Mutating a minibinder against an Opitutaceae PIN domain protein

The binder covered a mostly helical surface of its target, a predicted nucleic acid-binding protein with a PIN domain from Opitutaceae. Small and hydrophobic residues made up much of this patch, alongside an asparagine and several charged side chains.

Target sequence: MRPLLDTNVLVDVALRRPGLHVASGATVAWCLNNPGSGLLAVHSLATFSYLVGRSAGPAKAREFIADLIEGTDIARLDNTEVKRALAFPMADFEDALIAAAAEGAGATHIVTRNTANFRRSPVKAVTPEDFVRLAAKA

Starting binder, 70 residues: MKEMEKLLKEMEKIVKESEGVSEEKKELKQYVAKLGKSLLKNAKKNKKRGRRRFVYKYGLKALLDFLKEQ

Backbone model:
């Protein structure tokens, strides 16, 4: 499995969002134990840094990113992926970029809180809870 | 490392004491504890203090919290 983690999954963990951080945390833990299998999109890291930096300070955001990327890969987001994202019938362009990055990197899943937003994505979206259940059966 | 080992022991206790749950939930809990054991083993090999702290906080602790909610 090669999960691409959406921004909200990372924010859940870093900010310990009630009701959300536990399954998102288990998803990140899976990536830590499967180095090179977890995928990130670079624009997600920019959004993550903004949100976590405002709430918990920029040092926490940077430390989290530094440790996270030691075991994950950044999916490509060049002109090819942007053109692909522009072609998807998806209302949210940031999510379209996630879908294009996931497709181009050969992701098996997009892990997100917003699975409905990825209904028209070529890569299947799952919640963190469902991702951990899928991992347990593989 | 003692803190990580304590978390793993707590996880293994939760799995062992699981009764009346479906076979699917048993398999999930066993998998999560196995994942925790693997993370601890890998953390013993890594000498970076920041990496060990990250694995403790966002690896083992997260998996323990997940098990407690199942």
């Amino acid at each position: 499995m090669r999960p691409l983690l959406d921004t909200n999954v990372l924010v859940d963990v870093a900010l310990r969002r009630p009701g959300l951080h536990v399954a998102s945390g288990a998803t990140v833990a899976w990536c830590l134990n499967n180095p090179g299998s977890g995928l990130l999109a670079v624009h997600s890291l920019a959004t993550f840094s903004y949100l976590v930096g405002r709430s918990a300070g920029p040092a926490k955001a940077r430390e989290f990113i530094a440790d996270l990327i030691e075991g994950t890969d950044i999916a490509r987001l060049d002109n090819t992926e942007v053109k692909r994202a522009l072609a998807f019938p998806m209302a949210d362009f940031e999510d379209a970029l996630i879908a294009a990055a996931a497709e181009g990197a050969g992701a098996t899943h997009i892990v997100t809180r917003n699975t409905a937003n990825f209904r028209r994505s070529p890569v299947k979206a799952v919640t963190p809870e469902d991702f951990v259940r899928l991992a347990a059966k593989a | 490392m003692k803190e990580m080992e304590k978390l793993l022991k707590e996880m293994e206790k939760i799995v062992k004491e699981s009764e009346g749950v479906s076979e699917e939930k048993k398999e999930l809990k066993q998998y999560v504890a196995k994942l925790g054991k693997s993370l601890l083993k890998n953390a013993k090999k890594n000498k970076k203090r920041g990496r060990r702290r990250f694995v403790y906080k966002y690896g083992l602790k997260a998996l323990l919290d997940f098990l407690k909610e199942q």

All structures and binding outcomes here were computed from models of the complex, and none was measured. The binder made contact through its second and third helices, and each step mutated the best design so far.

Swapping in E24N/F54D/F66L left a much weaker predicted binder. Binder Phe54 had rested against target Leu32, Phe64, Asp67 and Leu68, whereas aspartate only grazed the like-charged Asp67. Binder Leu66 kept only target Val22 from the phenylalanine's hydrophobic patch, Asn24 lost the salt bridge to target Lys137, and the binder shifted.

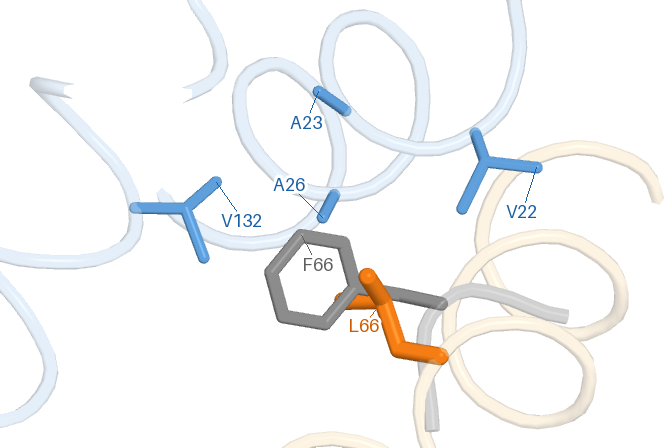
F66L is shown with the old side chain gray, the new one orange, and target Val22, Ala23, Ala26 and Val132 blue. The close-ups each come from a single predicted structure, whose polar contacts are dashed; only those that persist from model to model count as bonds in the text.

According to the prediction, L35Q/F54Y/K61E made the binder far worse at holding the target. Binder Gln35 and Tyr54 traded packing for hydrogen bonds to target Asn33 and Asp67, respectively. Glu61 turned a like-charge pairing with target Arg16 into a salt bridge, but the new polar contacts apparently could not replace buried hydrophobic surface.

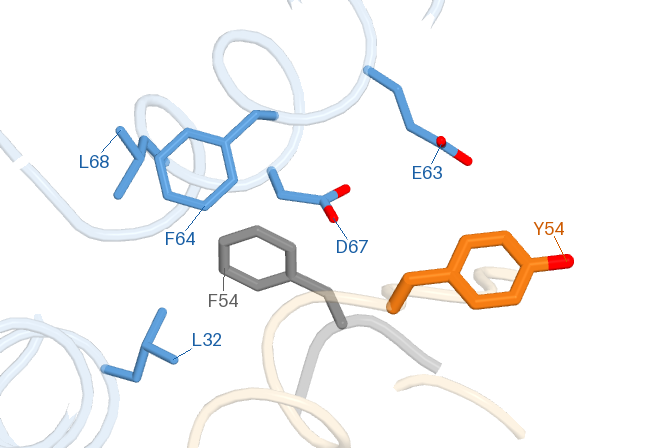
F54Y is shown with target Leu32, Phe64, Asp67 and Leu68.

Given L28I/Q70M, the variant was expected to fall short of the starting design in binding. In the binder's second helix, Ile28 kept target Arg133 but exchanged Val132 for Ala136, perhaps because isoleucine branches closer to the backbone. Binder position 70 had no lasting contact either way.

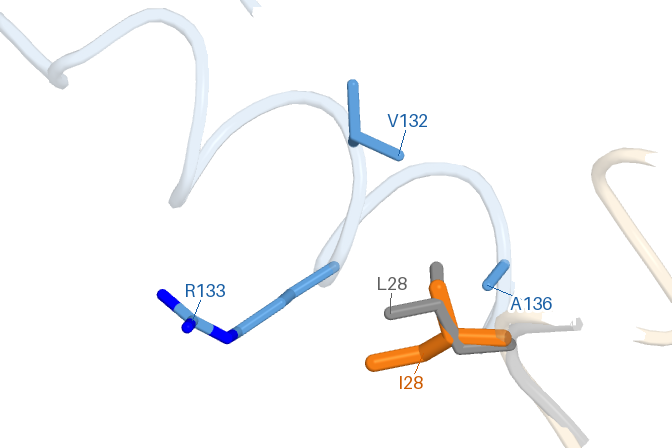
L28I is shown with target Val132, Arg133 and Ala136.

All told, the Y58A/Q70W variant was predicted to bind far more weakly. It could not be placed reliably on the target, so its contacts were unknown. Removing the binder's Tyr58 ring from target Val13 and Phe64 seemed the likelier cause.

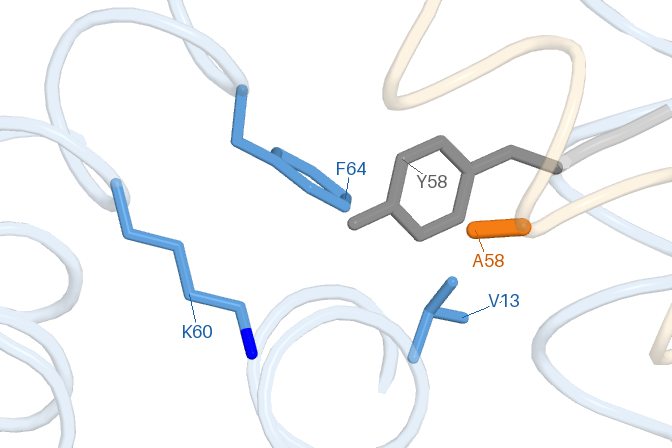
Y58A is shown with target Val13, Lys60 and Phe64.

In the models, R51V/Y58F appeared to compromise binding severely. Binder Arg51 had donated a hydrogen bond to the backbone of target Asp67, which valine's side chain cannot do, and Val51 leaned on target Glu70 instead. Binder Phe58 kept the ring contacts but lacked the hydroxyl.

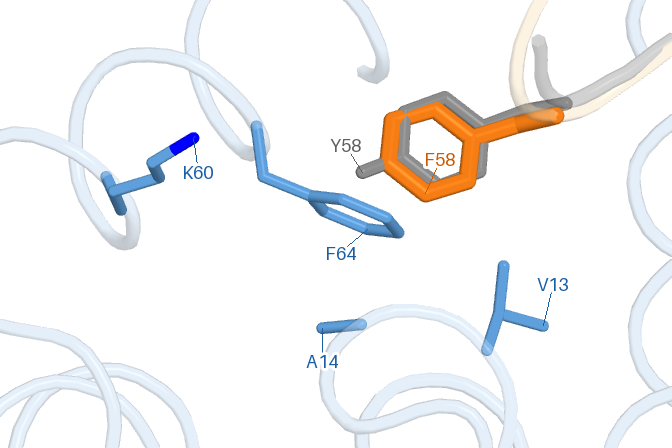
Y58F is shown with target Val13, Ala14, Lys60 and Phe64.

With E24M/Y58F swapped in, the design ended up a much weaker predicted binder, with no reliable placement. Methionine could not supply binder Glu24's salt bridge to target Lys137. The recurrence of Y58F suggested that the hydroxyl mattered, though that mutation was never tested alone.

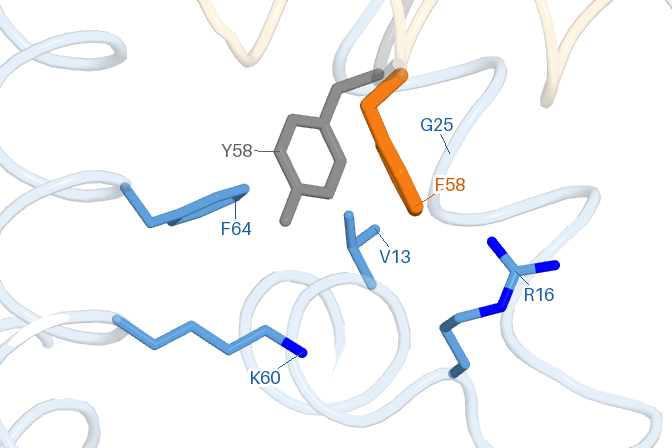
Y58F is shown with target Val13, Arg16, Gly25 and Phe64.

According to the prediction, V21D/N42R made the binder better at holding the target. Binder Asn42, in the second helix, had only brushed target Asn33. The longer arginine hydrogen-bonded to that residue's backbone and side chain, and lay against it and target Pro35. Binder loop position 21 stayed out of steady contact, so Arg42 offered the visible explanation, though its effect was not isolated. Both mutations were carried forward.

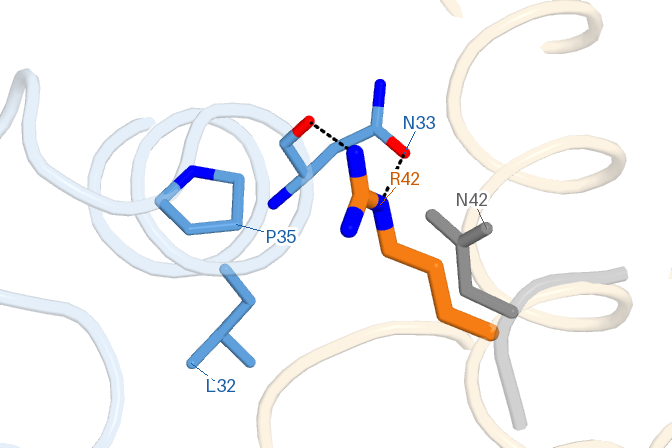
N42R is shown with target Leu32, Asn33 and Pro35.

Given Y31M/Y58I/L63I, binding was expected to fall far short of the best design so far. Binder Met31 lost the tyrosine's hold on target Trp30 and Ala135, Ile58 scarcely reached target Val13, and Ile63 lost target Ala26. Aliphatic chains probably could not cover what the flat rings had.

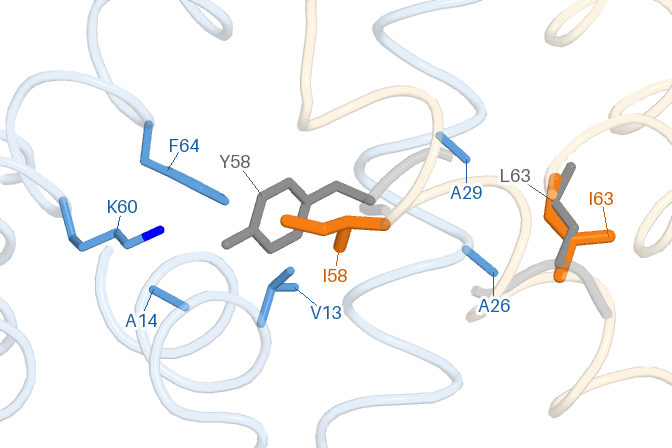
Y58I/L63I is shown with target Val13, Ala26, Ala29 and Phe64.

Overall, the R51Q/F66M variant bound much more weakly in the models. Binder Gln51 preserved the hydrogen bond to target Asp67, and Met66 lost only target Ala23. Binder Glu24 and Leu28 also lost contacts, but the local changes did not explain so large a drop.

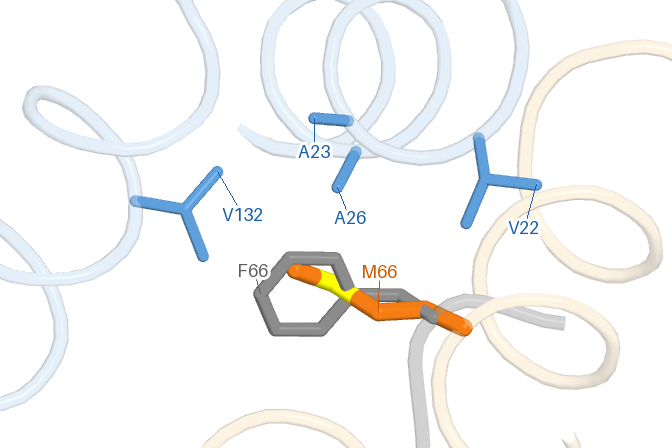
F66M is shown with target Val22, Ala23, Ala26 and Val132.

As computed, Y31F/Y56E/F66Y appeared to boost binding. Binder Phe31 gave up a hydrogen bond to target Trp30 but still lay against Trp30, Ala135 and Ala136. Binder Tyr66 covered the same patch as phenylalanine, and position 56 had no steady contact before or after. Aromatic packing survived, but the contacts did not explain the gain. All three mutations were carried forward.

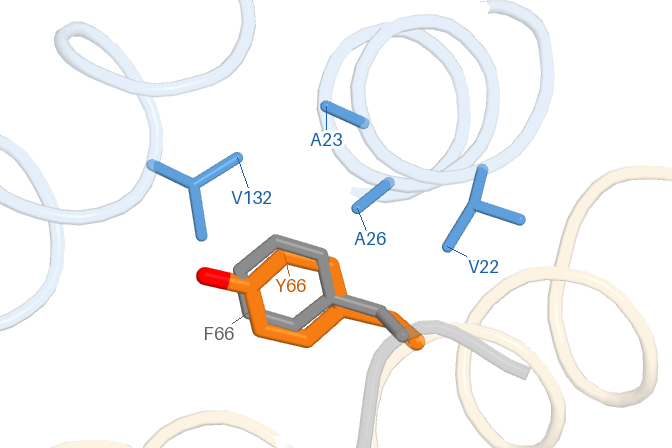
F66Y is shown with target Val22, Ala23, Ala26 and Val132.

Swapping in R51L/K57R produced a much weaker predicted binder. Binder Leu51 lost the hydrogen bond to the backbone of target Asp67. Arg57, replacing a lysine near the like-charged target Lys60, only skimmed target Glu63 and seemingly offered little in return.

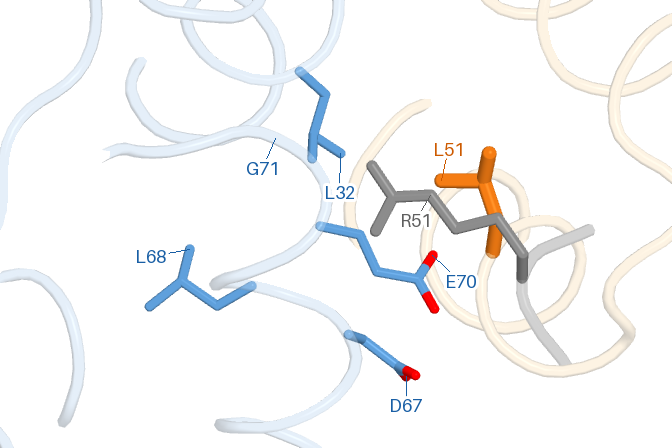
R51L is shown with target Leu32, Asp67 and Glu70.

The prediction was that R49E/K57R/A62I made the binder far worse at holding the target. Binder Arg57 formed salt bridges with target Glu63 and Asp67, while Glu49 grazed target Glu70. Binder Ala62 had sat against target Gly25, and isoleucine also reached His21 and Val22. Despite these additions, binder Arg51 lost its hydrogen bond and Asp65 its salt bridge to target Arg16.

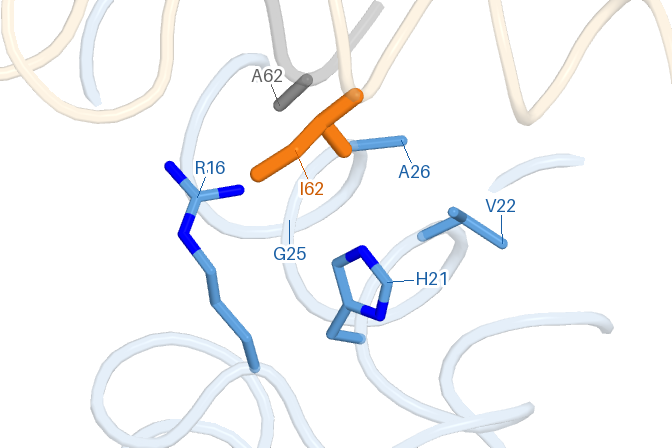
A62I is shown with target Arg16, His21, Val22 and Gly25.

Given A62I/D65Q, the variant was expected to bind far less well than the best design so far. The binder's neutral Gln65 touched target Val22 instead of pairing with Arg16. Binder Ile62 also gained Val22, but its bulk may have disturbed the third helix, where Arg51 and Phe54 lost contacts.

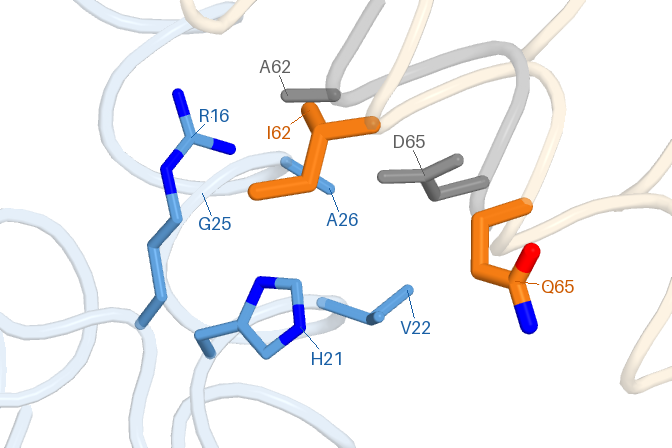
A62I/D65Q is shown with target Arg16, Val22 and Gly25.

All told, the A33L/G59A/A62I variant was modelled as binding much more weakly. Binder Leu33 made no lasting contact, Ala59 only brushed target Ala29, and Ile62 spread onto target Val13, His21 and Val22. The binder shifted, and its Ser38 and Arg42 lost hydrogen bonds to target Asn33, possibly because of crowding under the third helix.

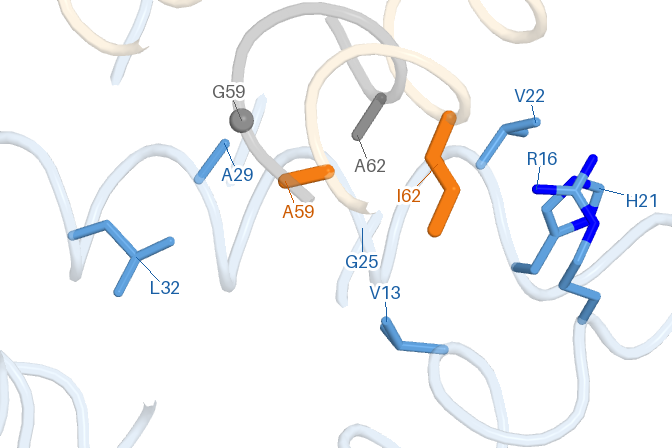
G59A/A62I is shown with target Val22, Gly25, Ala29 and Leu32.

In the models, R51L/D65Q appeared to compromise binding badly. Binder Leu51 found target Leu32 and a backbone hydrogen bond with Glu70, while Gln65 met target Val22. These apparently did not repay the lost links to target Asp67 and Arg16, which had tied down opposite ends of the third helix.

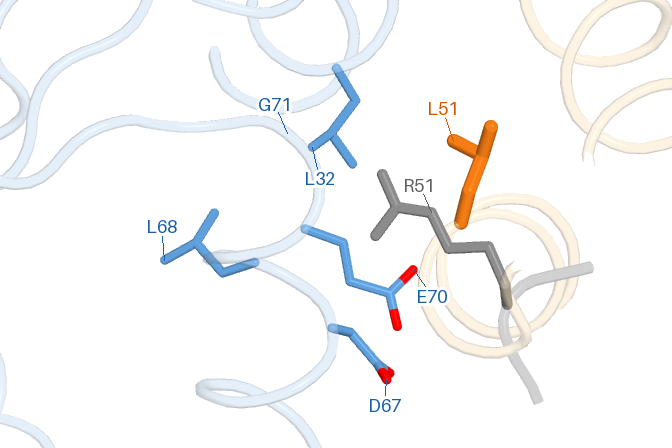
R51L is shown with target Leu32, Asp67 and Glu70.

With K57R/A62I swapped in, predicted binding ended up far weaker. Binder Arg57 gained a salt bridge to target Glu63, and Ile62 added target Val22. Yet binder Arg51 lost its bond to target Asp67 and Phe54 left target Leu68, again suggesting a poorly seated helix.

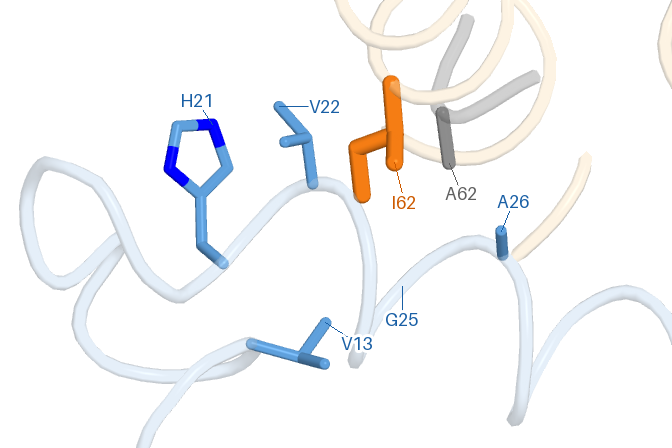
A62I is shown with target Val22, Gly25 and Ala26.

According to the prediction, R51L/A62I made the binder worse at holding the target. Binder Ile62 added target His21 and Val22, but Leu51 only grazed target Leu32 and Glu70. Binder Phe54 came away from target Phe64, Asp67 and Leu68, probably a costly exchange.

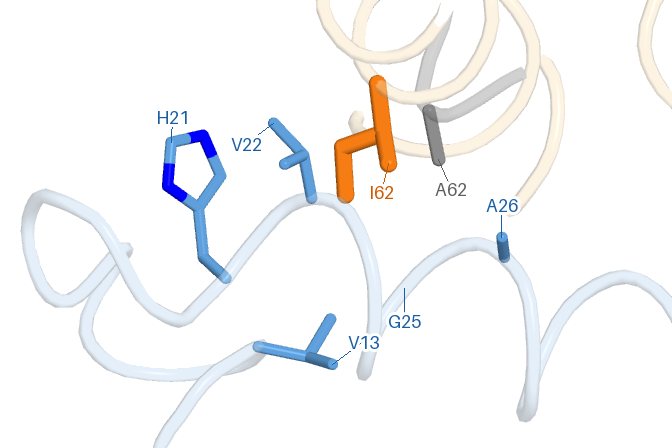
A62I is shown with target His21, Val22 and Gly25.

Given R51L/R52K/A62I, the variant was expected to fall short of the best design so far in binding. Binder position 52 had no steady contact with either side chain, and Leu51 settled against target Leu32. The binder's Ile62 gains and Phe54 losses matched the previous step, so R52K seemed to change little.

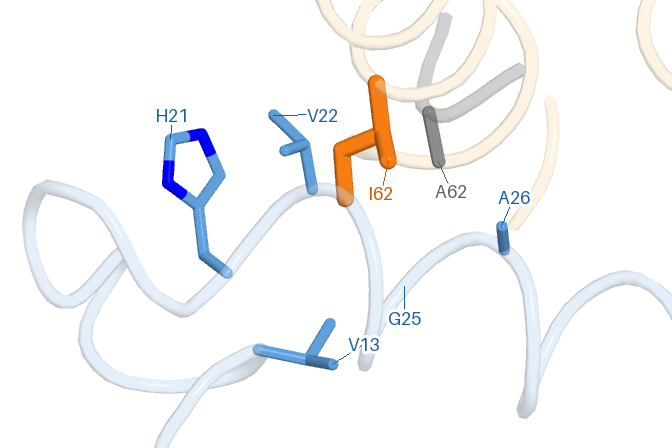
A62I is shown with target Val13, His21, Val22 and Gly25.

The best design overall carried V21D/Y31F/N42R/Y56E/F66Y. It was predicted to bind far better than the start, with a confidently modelled interface.

Final sequence: MKEMEKLLKEMEKIVKESEGDSEEKKELKQFVAKLGKSLLKRAKKNKKRGRRRFVEKYGLKALLDYLKEQ

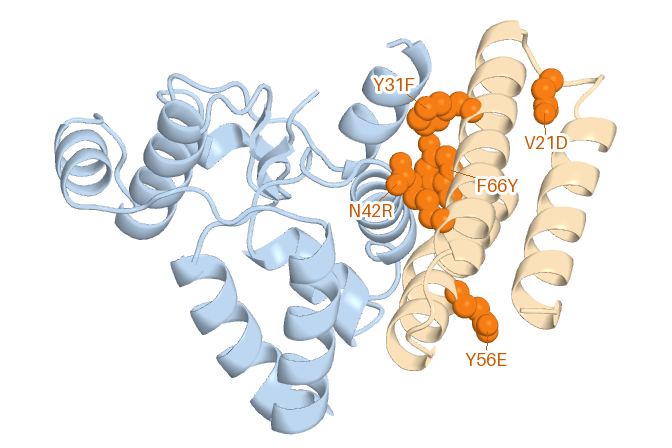
The final complex is shown with the target pale blue, the binder pale orange, and side chains that differ from the start as orange spheres.

For this target, the predictions favored aromatic rings over the hydrophobic patches: binder Phe31 at target Trp30, Phe54 at target Leu32, Phe64 and Leu68, Tyr58 at target Val13 and Phe64, and Tyr66 at target Val22, Ala26 and Val132. Binder leucines 35, 39 and 63 supplied further packing. The favored polar contacts were a long Arg42 and a small Ser38 at target Asn33, Arg51 at the backbone of target Asp67, and acidic Glu24 and Asp65 opposite target Lys137 and Arg16.

The predictions also favored a small residue at binder position 62, facing target Gly25, since every variant with isoleucine there fared worse. They argued against removing the interface rings, replacing binder Arg51 or Asp65, and gaining new contacts at the expense of established ones. Because the mutations came in groups, each of these preferences remained an inference.